Biochemist: The target is a PTS EIIB type-2 domain-containing protein from Paenibacillus: MRKIIVVCNSGLGTSIMIRMNVEALLKEFGLKAWVEHTDVTSMEAHDADLIIGSSYILDSLDSISGIEMIGLEDLIDRQYLKKMLTESTTFQLWVG

The starting antibody Fv, numbered sequentially along each chain, is: VH: EVQLVQSGAEVKKPGESLKISCKGSGYDFTRFYIGWVRQMPGKGLEWMGIIYPGNSKTRYSPSFQGQVTISADKSISTAYLQWSSLKASDTAMYYCAREPDPHIKIFFYAYWGQGTLVTVSS VL: QSVLTQPPSVSGAPGQRVTISCTGSSSNIGARELVHWYQQLPGTAPKLLIYGYKLRPSGVPDRFSGSKSGTSASLAITGLQSEDEADYYCQSFDRKLSTEVFGGGTKLTVL

The predicted pose of the binder on its target:
């Protein structure tokens, strides 16, 4: 099962917006995946295929995993997120 | 054009220090991870570690932790690999390499420097 | 003692198909970690050949292809040409070691 983790550090409206935009784009591309959001302190416990969050949060992480991470500089714009997703290696593999 | 230009070949004796460089040009140096890869003569590629020049955070392979120092000077777009005391077994080609995208962090290397040959012998 | 195991050498005649294996474990390729491939021509730096186990960067011909199954990945080269003579390395991430890992490398000889 495909799994996307959205990493947020506050701003509940912002984290909800990112998750909703990801889910809308998955539907647009006809893809199914679990989308969860979590804070940075819990991320190690997740077995995710793709991690999405703000660039500032992701750049500050102490450990670097082999899981693809997408750092967003615009947290609200769905068209920007669509561009970032379609450039993702993991997402490209899902679309085929 | 994205380029990684490494410093020239070095001939050193055991016990000496060394700092080799990798200058990135044609892109925003602070936004891309730079990795270092060792290739001993006649051997394969070994991942040594990476740095994010924007905040200087590093991660080392367990085999190289404490053996080398990876650093960067973002004011001159340059990453460094440094030894405090060279051994003969450090004789190798050293490559720097850059990840493909400033926002999508996935650890494969799309751009490579030309390599720096380090020879350590008496 | 490479974490990812590749055959030391493979060979083929011009025009033929060869495959290069990359055998990992449940802590890397088997844990859904991606696999990348590099070509290193004699006396040169490595060059990205395949990323995400099957995706080709711009400029890499489609006679290079990749696949992944279970704990292993494979690079296939069809229409073998003399300029394909090189060393080939797979790369992945090992979750147990928390490190990027390369395969031991495979020398391809074109007969």
């Amino acid at each position: 099962m495909r799994k996307i983790i959205v990493v947020c550090n506050s701003g509940l409206g912002t984290s909800i917006m990112i998750r909703m935009n990801v889910e809308a784009l998955l539907k647009e591309f006809g893809l199914k995946a679990w989308v969860e959001h979590t804070d940075v302190t819990s991320m190690e416990a997740h077995d995710a295929d793709l991690i999405i969050g703000s660039s500032y949060i992701l750049d500050s992480l102490d450990s670097i995993s082999g899981i693809e991470m997408i750092g967003l500089e615009d947290l609200i714009d769905r068209q920007y997120l669509k561009k970032m997703l379609t450039e993702s290696t993991t997402f490209q593999l899902w679309v085929g | 054009e994205v380029q990684l230009v490494q410093s020239g070949a070095e001939v050193k004796k055991p016990g000496e220090s060394l700092k080799i460089s990798c200058k990135g040009s044609g892109y925003d140096f602070t936004r891309f991870y730079i990795g270092w890869v060792r290739q001993m003569p006649g051997k394969g590629l070994e991942w040594m570690g990476i740095i994010y020049p924007g905040n200087s955070k590093t991660r080392y392979s367990p085999s190289f932790q404490g053996q080398v120092t990876i650093s960067a000077d973002k004011s001159i777009s340059t990453a460094y690999l440094q030894w405090s005391s060279l051994k003969a077994s450090d004789t190798a080609m050293y490559y720097c390499a850059r990840e493909p995208d400033p926002h999508i962090k996935i650890f494969f290397y799309a751009y490579w420097g030309q390599g720096t040959l380090v020879t350590v012998s008496s | 003692q490479s974490v990812l195991t590749q055959p030391p050498s493979v060979s083929g005649a011009p025009g033929q198909r060869v495959t290069i294996s990359c055998t990992g474990s449940s802590s890397n390729i088997g844990a859904r970690e991606l696999v990348h491939w590099y070509q290193q021509l004699p006396g040169t730096a490595p060059k990205l050949l395949i990323y995400g186990y099957k995706l080709r960067p711009s400029g890499v011909p489609d006679r290079f292809s990749g696949s992944k199954s279970g704990t292993s990945a494979s690079l296939a080269i069809t229409g073998l040409q003399s300029e394909d003579e090189a060393d080939y390395y797979c790369q992945s991430f090992d979750r147990k070691l928390s490190t990027e890992v390369f395969g031991g490398g495979t020398k391809l000889t074109v007969l």

Structural biologist: Every structure and outcome here comes from a prediction model, and no binding has been measured.

Biochemist: What do heavy-chain H103K and K105R do together in CDR-H3?

Structural biologist: Predicted binding is reduced. Originally, H103 and K105 form backbone hydrogen bonds with target G71 and M69, respectively, and H103 rests against target E73 and M84. The candidate cannot be placed reliably, and neither swap can be blamed alone.

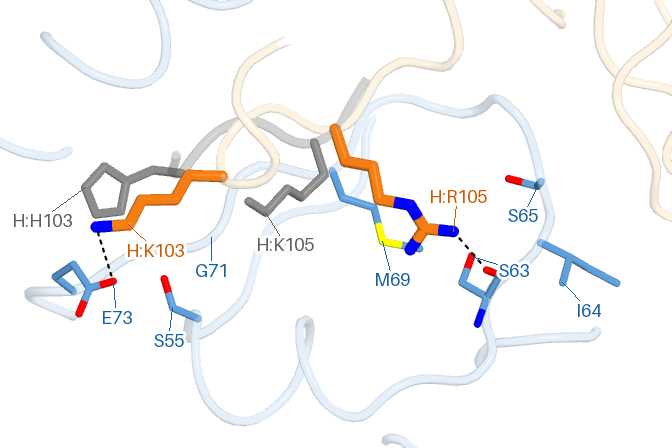
Heavy-chain H103K and K105R near target M69, G71 and E73, with old side chains gray, new ones orange and target residues blue. In every panel, a dashed line is a polar contact in that particular model; the text counts only contacts that most of the models share.

Biochemist: And light-chain F93K, in CDR-L3?

Structural biologist: It underperforms in silico. F93 lies against target loop residues S65 and G66. The new arrangement is uncertain, but a flat ring may cover these small residues better than a flexible, charged lysine.

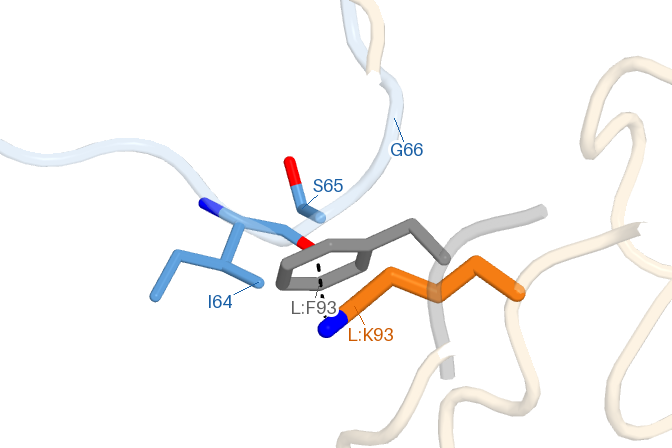
Light-chain F93K beside target I64, S65 and G66.

Biochemist: What about light-chain G52F in CDR-L2 with R95M in CDR-L3?

Structural biologist: Predicted affinity is lower. G52 only grazes target T89 and L93, while R95 skims target D47, A48 and I67. Crowding or lost charge attraction could contribute, but no dependable geometry settles it.

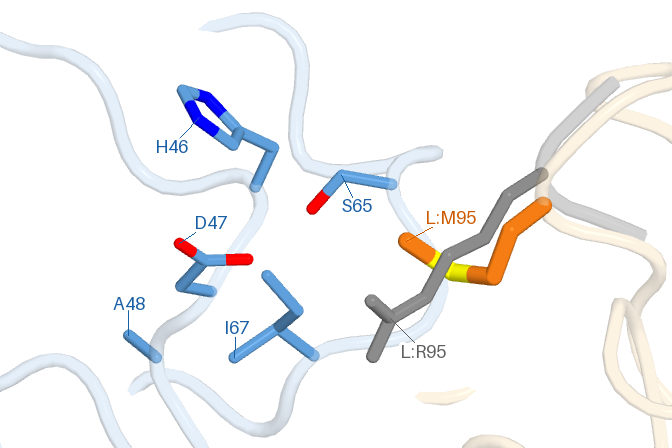
Light-chain R95M near target D47, A48 and I67.

Biochemist: How does heavy-chain H103K fare alone?

Structural biologist: It is predicted to weaken binding. Lysine's contacts are unresolved. Although target E73 offers an opposite charge, the histidine ring's fit against it and target M84 may matter more.

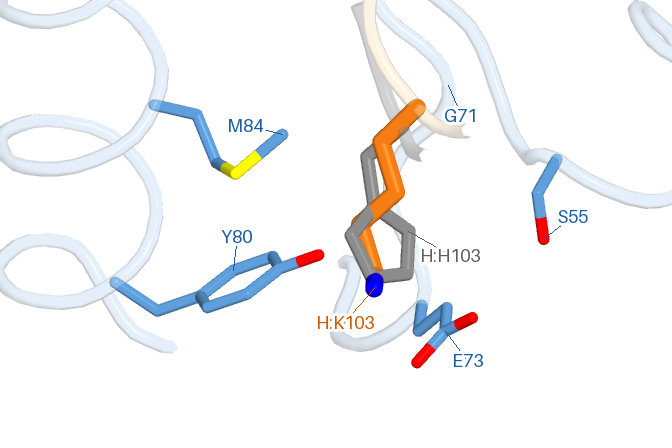
Heavy-chain H103K beside target G71, E73 and M84.

Biochemist: And heavy-chain K57S, in CDR-H2, with light-chain F93Q?

Structural biologist: This candidate is predicted to bind more weakly, so the starting design remains the incumbent. The swaps remove a lysine salt-bridged to target D62 and the ring over target S65 and G66. Either loss could matter, and the new placement is unclear.

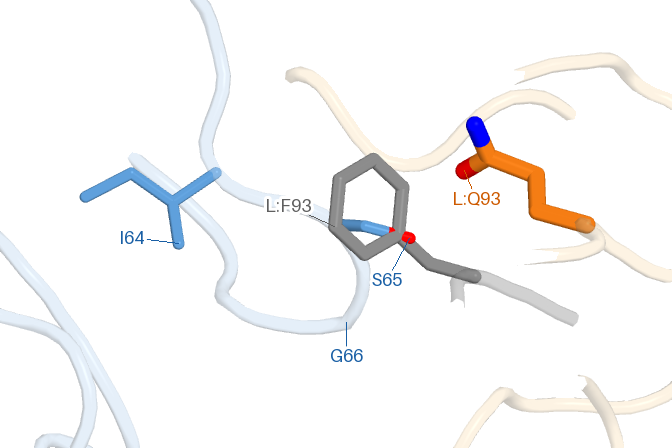
Light-chain F93Q near target I64, S65 and G66.

Biochemist: What does light-chain L34H do in CDR-L1?

Structural biologist: Predicted binding is improved, making this the incumbent. Leucine merely brushes target T89, T90 and L93, whereas histidine sits against T90 and hydrogen-bonds to it. A polar partner plausibly suits that threonine. Elsewhere, heavy-chain R31 gains a salt bridge to target D59, and heavy-chain K57 settles against target D62.

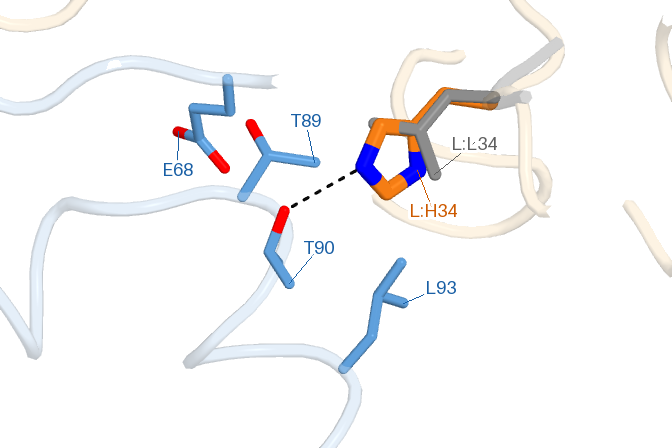
Light-chain L34H beside target T89, T90 and L93.

Biochemist: And heavy-chain I104K, in CDR-H3?

Structural biologist: Predicted binding is essentially unchanged, and the incumbent stays. Isoleucine nestles against target E68, I70, M84 and E87, while lysine finds no lasting partner. Heavy-chain R31 also loses its bridge to target D59, and heavy-chain H103 its contacts with target E73. The contacts don't explain why these losses are tolerated.

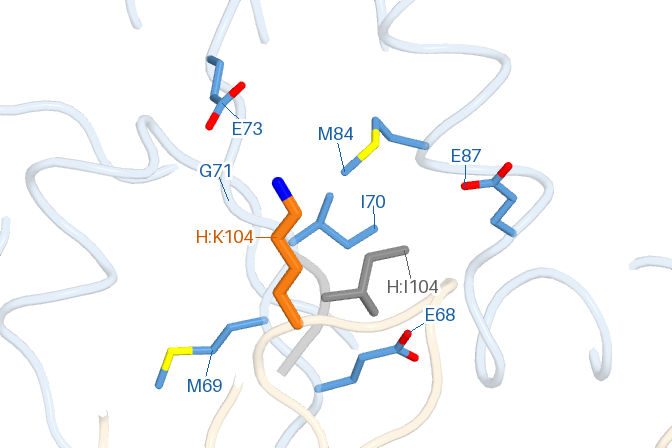
Heavy-chain I104K among target E68, I70, M84 and E87.

Biochemist: What about heavy-chain Y52D in CDR-H2 with Y51E in the light-chain framework?

Structural biologist: Predicted affinity is far lower. Heavy-chain Y52 touches and hydrogen-bonds to target D59, and light-chain Y51 leans on target T89. No reliable arrangement emerges, but losing both rings and putting a negative charge near target D59 are plausible costs.

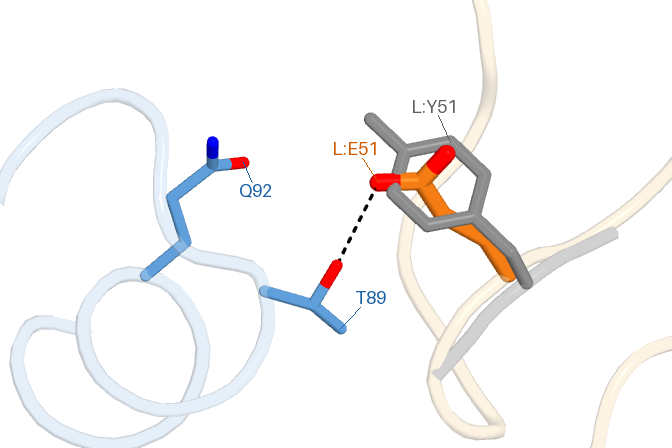
Light-chain Y51E near target T89 and Q92.

Biochemist: And heavy-chain H103S with light-chain H34T?

Structural biologist: The pair underperforms badly in silico. The heavy-chain ring against target E73 and M84 disappears, as does the light-chain ring hydrogen-bonded to target T90. Shorter side chains may not reach those partners, though their positions are uncertain.

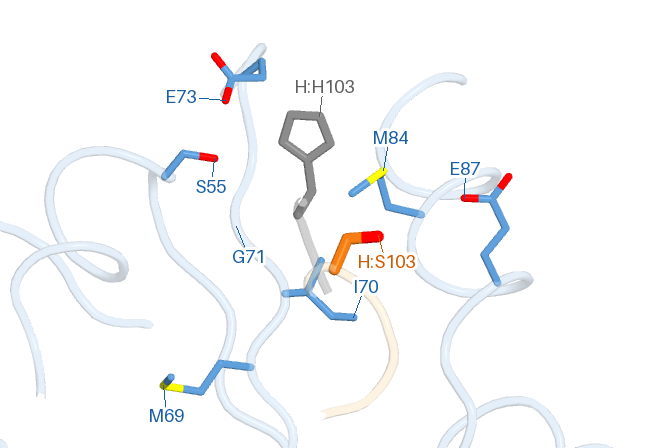
Heavy-chain H103S, laid onto the earlier design's pose, near target G71, E73 and M84.

Biochemist: What happens with light-chain R32N, in CDR-L1, and R95Q?

Structural biologist: Predicted binding is sharply reduced. R32 forms a salt bridge with target D49 and hydrogen-bonds to the backbone of target M1 and D47, while R95 is peripheral. The replacement contacts are unknown, but removing two positive charges beside this acidic loop probably costs attraction.

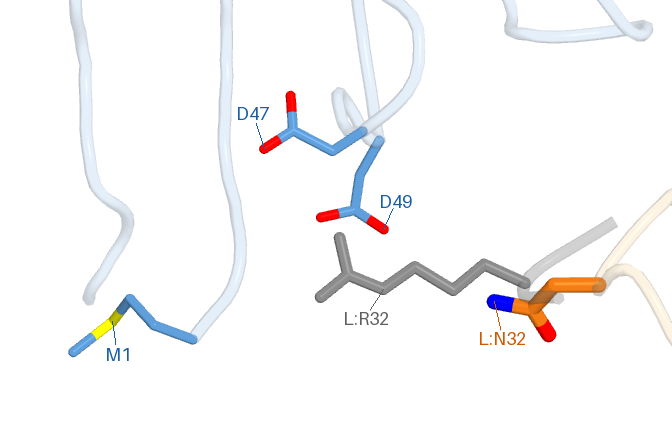
Light-chain R32N beside target M1, D47 and D49.

Biochemist: How does heavy-chain H103Y fare?

Structural biologist: It is predicted to bind much more tightly and becomes the incumbent. Tyrosine keeps the backbone bond to target G71 and the packing against target E73 and M84, but drops histidine's hydrogen bond to E73. Heavy-chain I104 gains contact with target S88, while light-chain R32 loses its bond to target M1. The larger ring may fit this surface better, though the contacts alone don't explain so large a gain.

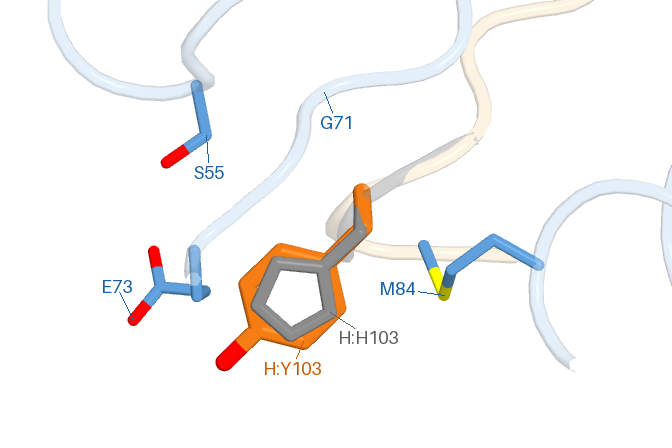
Heavy-chain H103Y near target G71, E73 and M84.

Biochemist: And heavy-chain Y33F, in CDR-H1?

Structural biologist: Predicted affinity is lower. Tyrosine has no persistent target contact, whereas phenylalanine meets target S63, and light-chain H34 adds contact with target T89. Those gains don't explain the decline. Perhaps the hydroxyl supports the antibody's own loops.

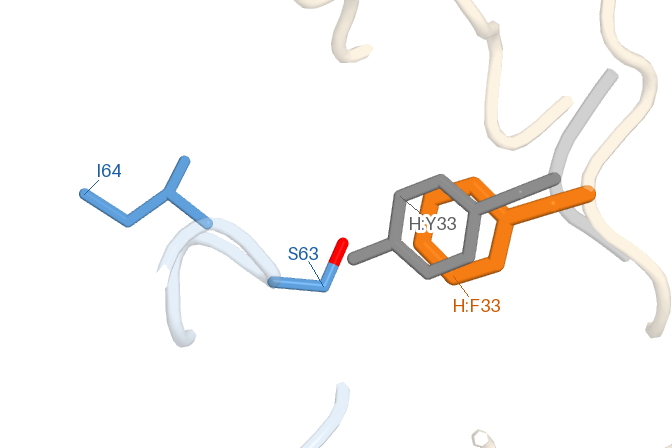
Heavy-chain Y33F beside target S63 and I64.

Biochemist: What about heavy-chain Y33L with Y103W?

Structural biologist: They are predicted to weaken binding greatly. Neither tyrosine nor leucine at 33 steadily engages the target. Tryptophan keeps Y103's contacts and adds a hydrogen bond to target E73. Light-chain R32 regains its bond to target M1, and heavy-chain I104 loses target S88. Tryptophan may be too bulky, or leucine may unsettle CDR-H1, but the pair cannot distinguish these.

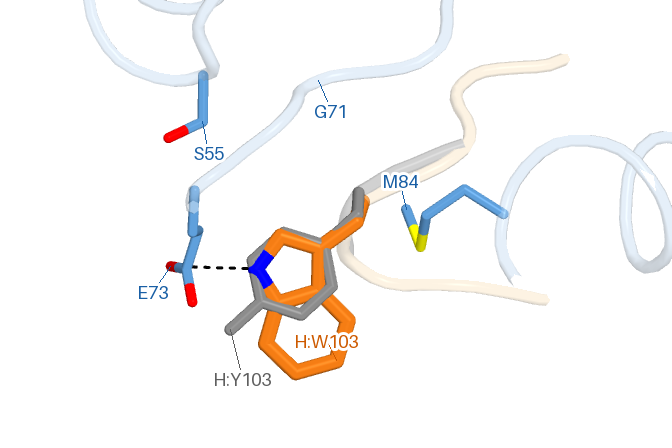
Heavy-chain Y103W near target G71, E73 and M84.

Biochemist: And heavy-chain E99T with K105R, both in CDR-H3?

Structural biologist: This candidate outperforms the incumbent in silico and replaces it. Position 99 has no stable target contact either way, and arginine preserves lysine's backbone bond and packing with target M69. Heavy-chain Y52 loses its hydrogen bond to target D59, and heavy-chain I104 its contact with target S88, so contacts leave the gain unexplained. Removing a negative charge might suit this acidic site, but neither swap earns individual credit.

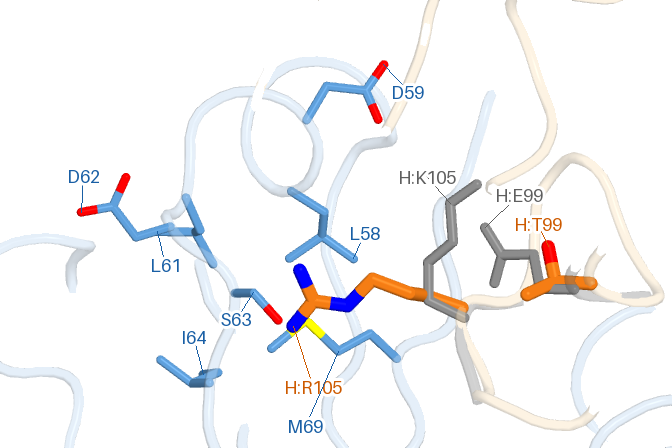
Heavy-chain E99T and K105R with target D59, D62 and M69.

Biochemist: What does light-chain R95T do?

Structural biologist: Predicted binding is reduced, so arginine stays. It lightly brushes target H46, A48 and I67, while threonine just reaches target S65. Light-chain Y51 gains a hydrogen bond to target Q92, but heavy-chain Y103 loses packing with target M84, and light-chain L55 with target T89. That suggests a peripheral swap can shift the wider interface.

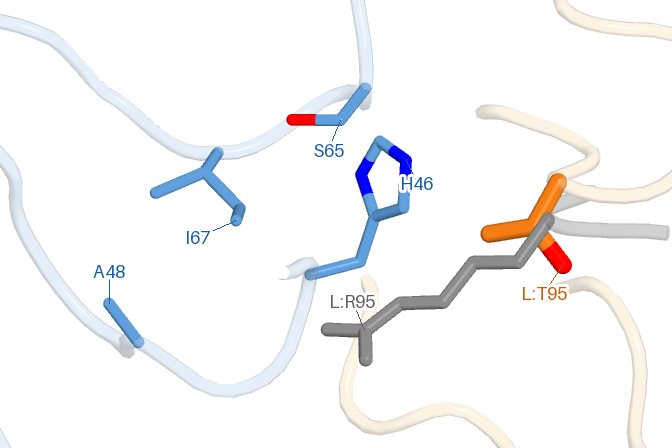
Light-chain R95T near target H46, A48, S65 and I67.

Biochemist: Which design comes out best overall?

Structural biologist: The one carrying light-chain L34H and heavy-chain E99T, H103Y and K105R. Its predicted affinity is far higher than the starting design's, and its interface is modelled confidently. Its sequence is: VH: EVQLVQSGAEVKKPGESLKISCKGSGYDFTRFYIGWVRQMPGKGLEWMGIIYPGNSKTRYSPSFQGQVTISADKSISTAYLQWSSLKASDTAMYYCARTPDPYIRIFFYAYWGQGTLVTVSS VL: QSVLTQPPSVSGAPGQRVTISCTGSSSNIGAREHVHWYQQLPGTAPKLLIYGYKLRPSGVPDRFSGSKSGTSASLAITGLQSEDEADYYCQSFDRKLSTEVFGGGTKLTVL

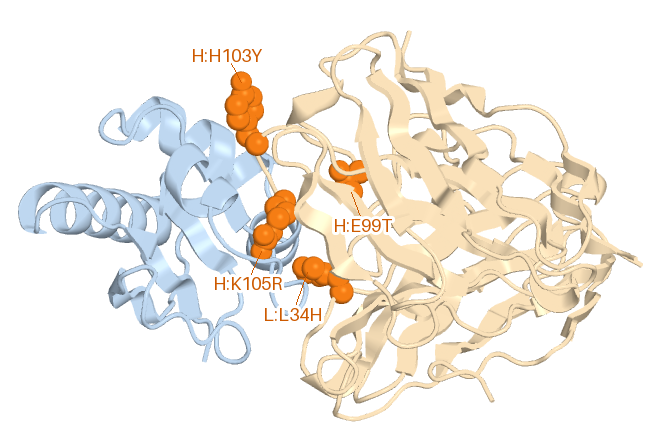
The final complex, with the target pale blue, the binder pale orange and side chains that differ from the start as orange spheres.

Biochemist: So what does this target want from a binder?

Structural biologist: The predictions favor a CDR-H3 whose backbone pairs with target M69 and G71, with tyrosine at heavy-chain 103 against target E73 and M84. Heavy-chain I104 and I106 pack alongside, although 104 tolerates lysine. Heavy-chain T99 and R105 are supported only as a pair.

Around that core, they favor light-chain histidine at 34 for hydrogen bonding to target T90, and aromatic rings at light-chain 93 and probably light-chain 51 and heavy-chain 52. Positive charges at light-chain 32 and heavy-chain 57 complement target D49 and D62, though that evidence comes from paired swaps.

They argue against lysine at heavy-chain 103 or light-chain 93, against turning heavy-chain Y52 and light-chain Y51 into acids together, and against replacing heavy-chain Y33 or light-chain R95 merely because they make little contact.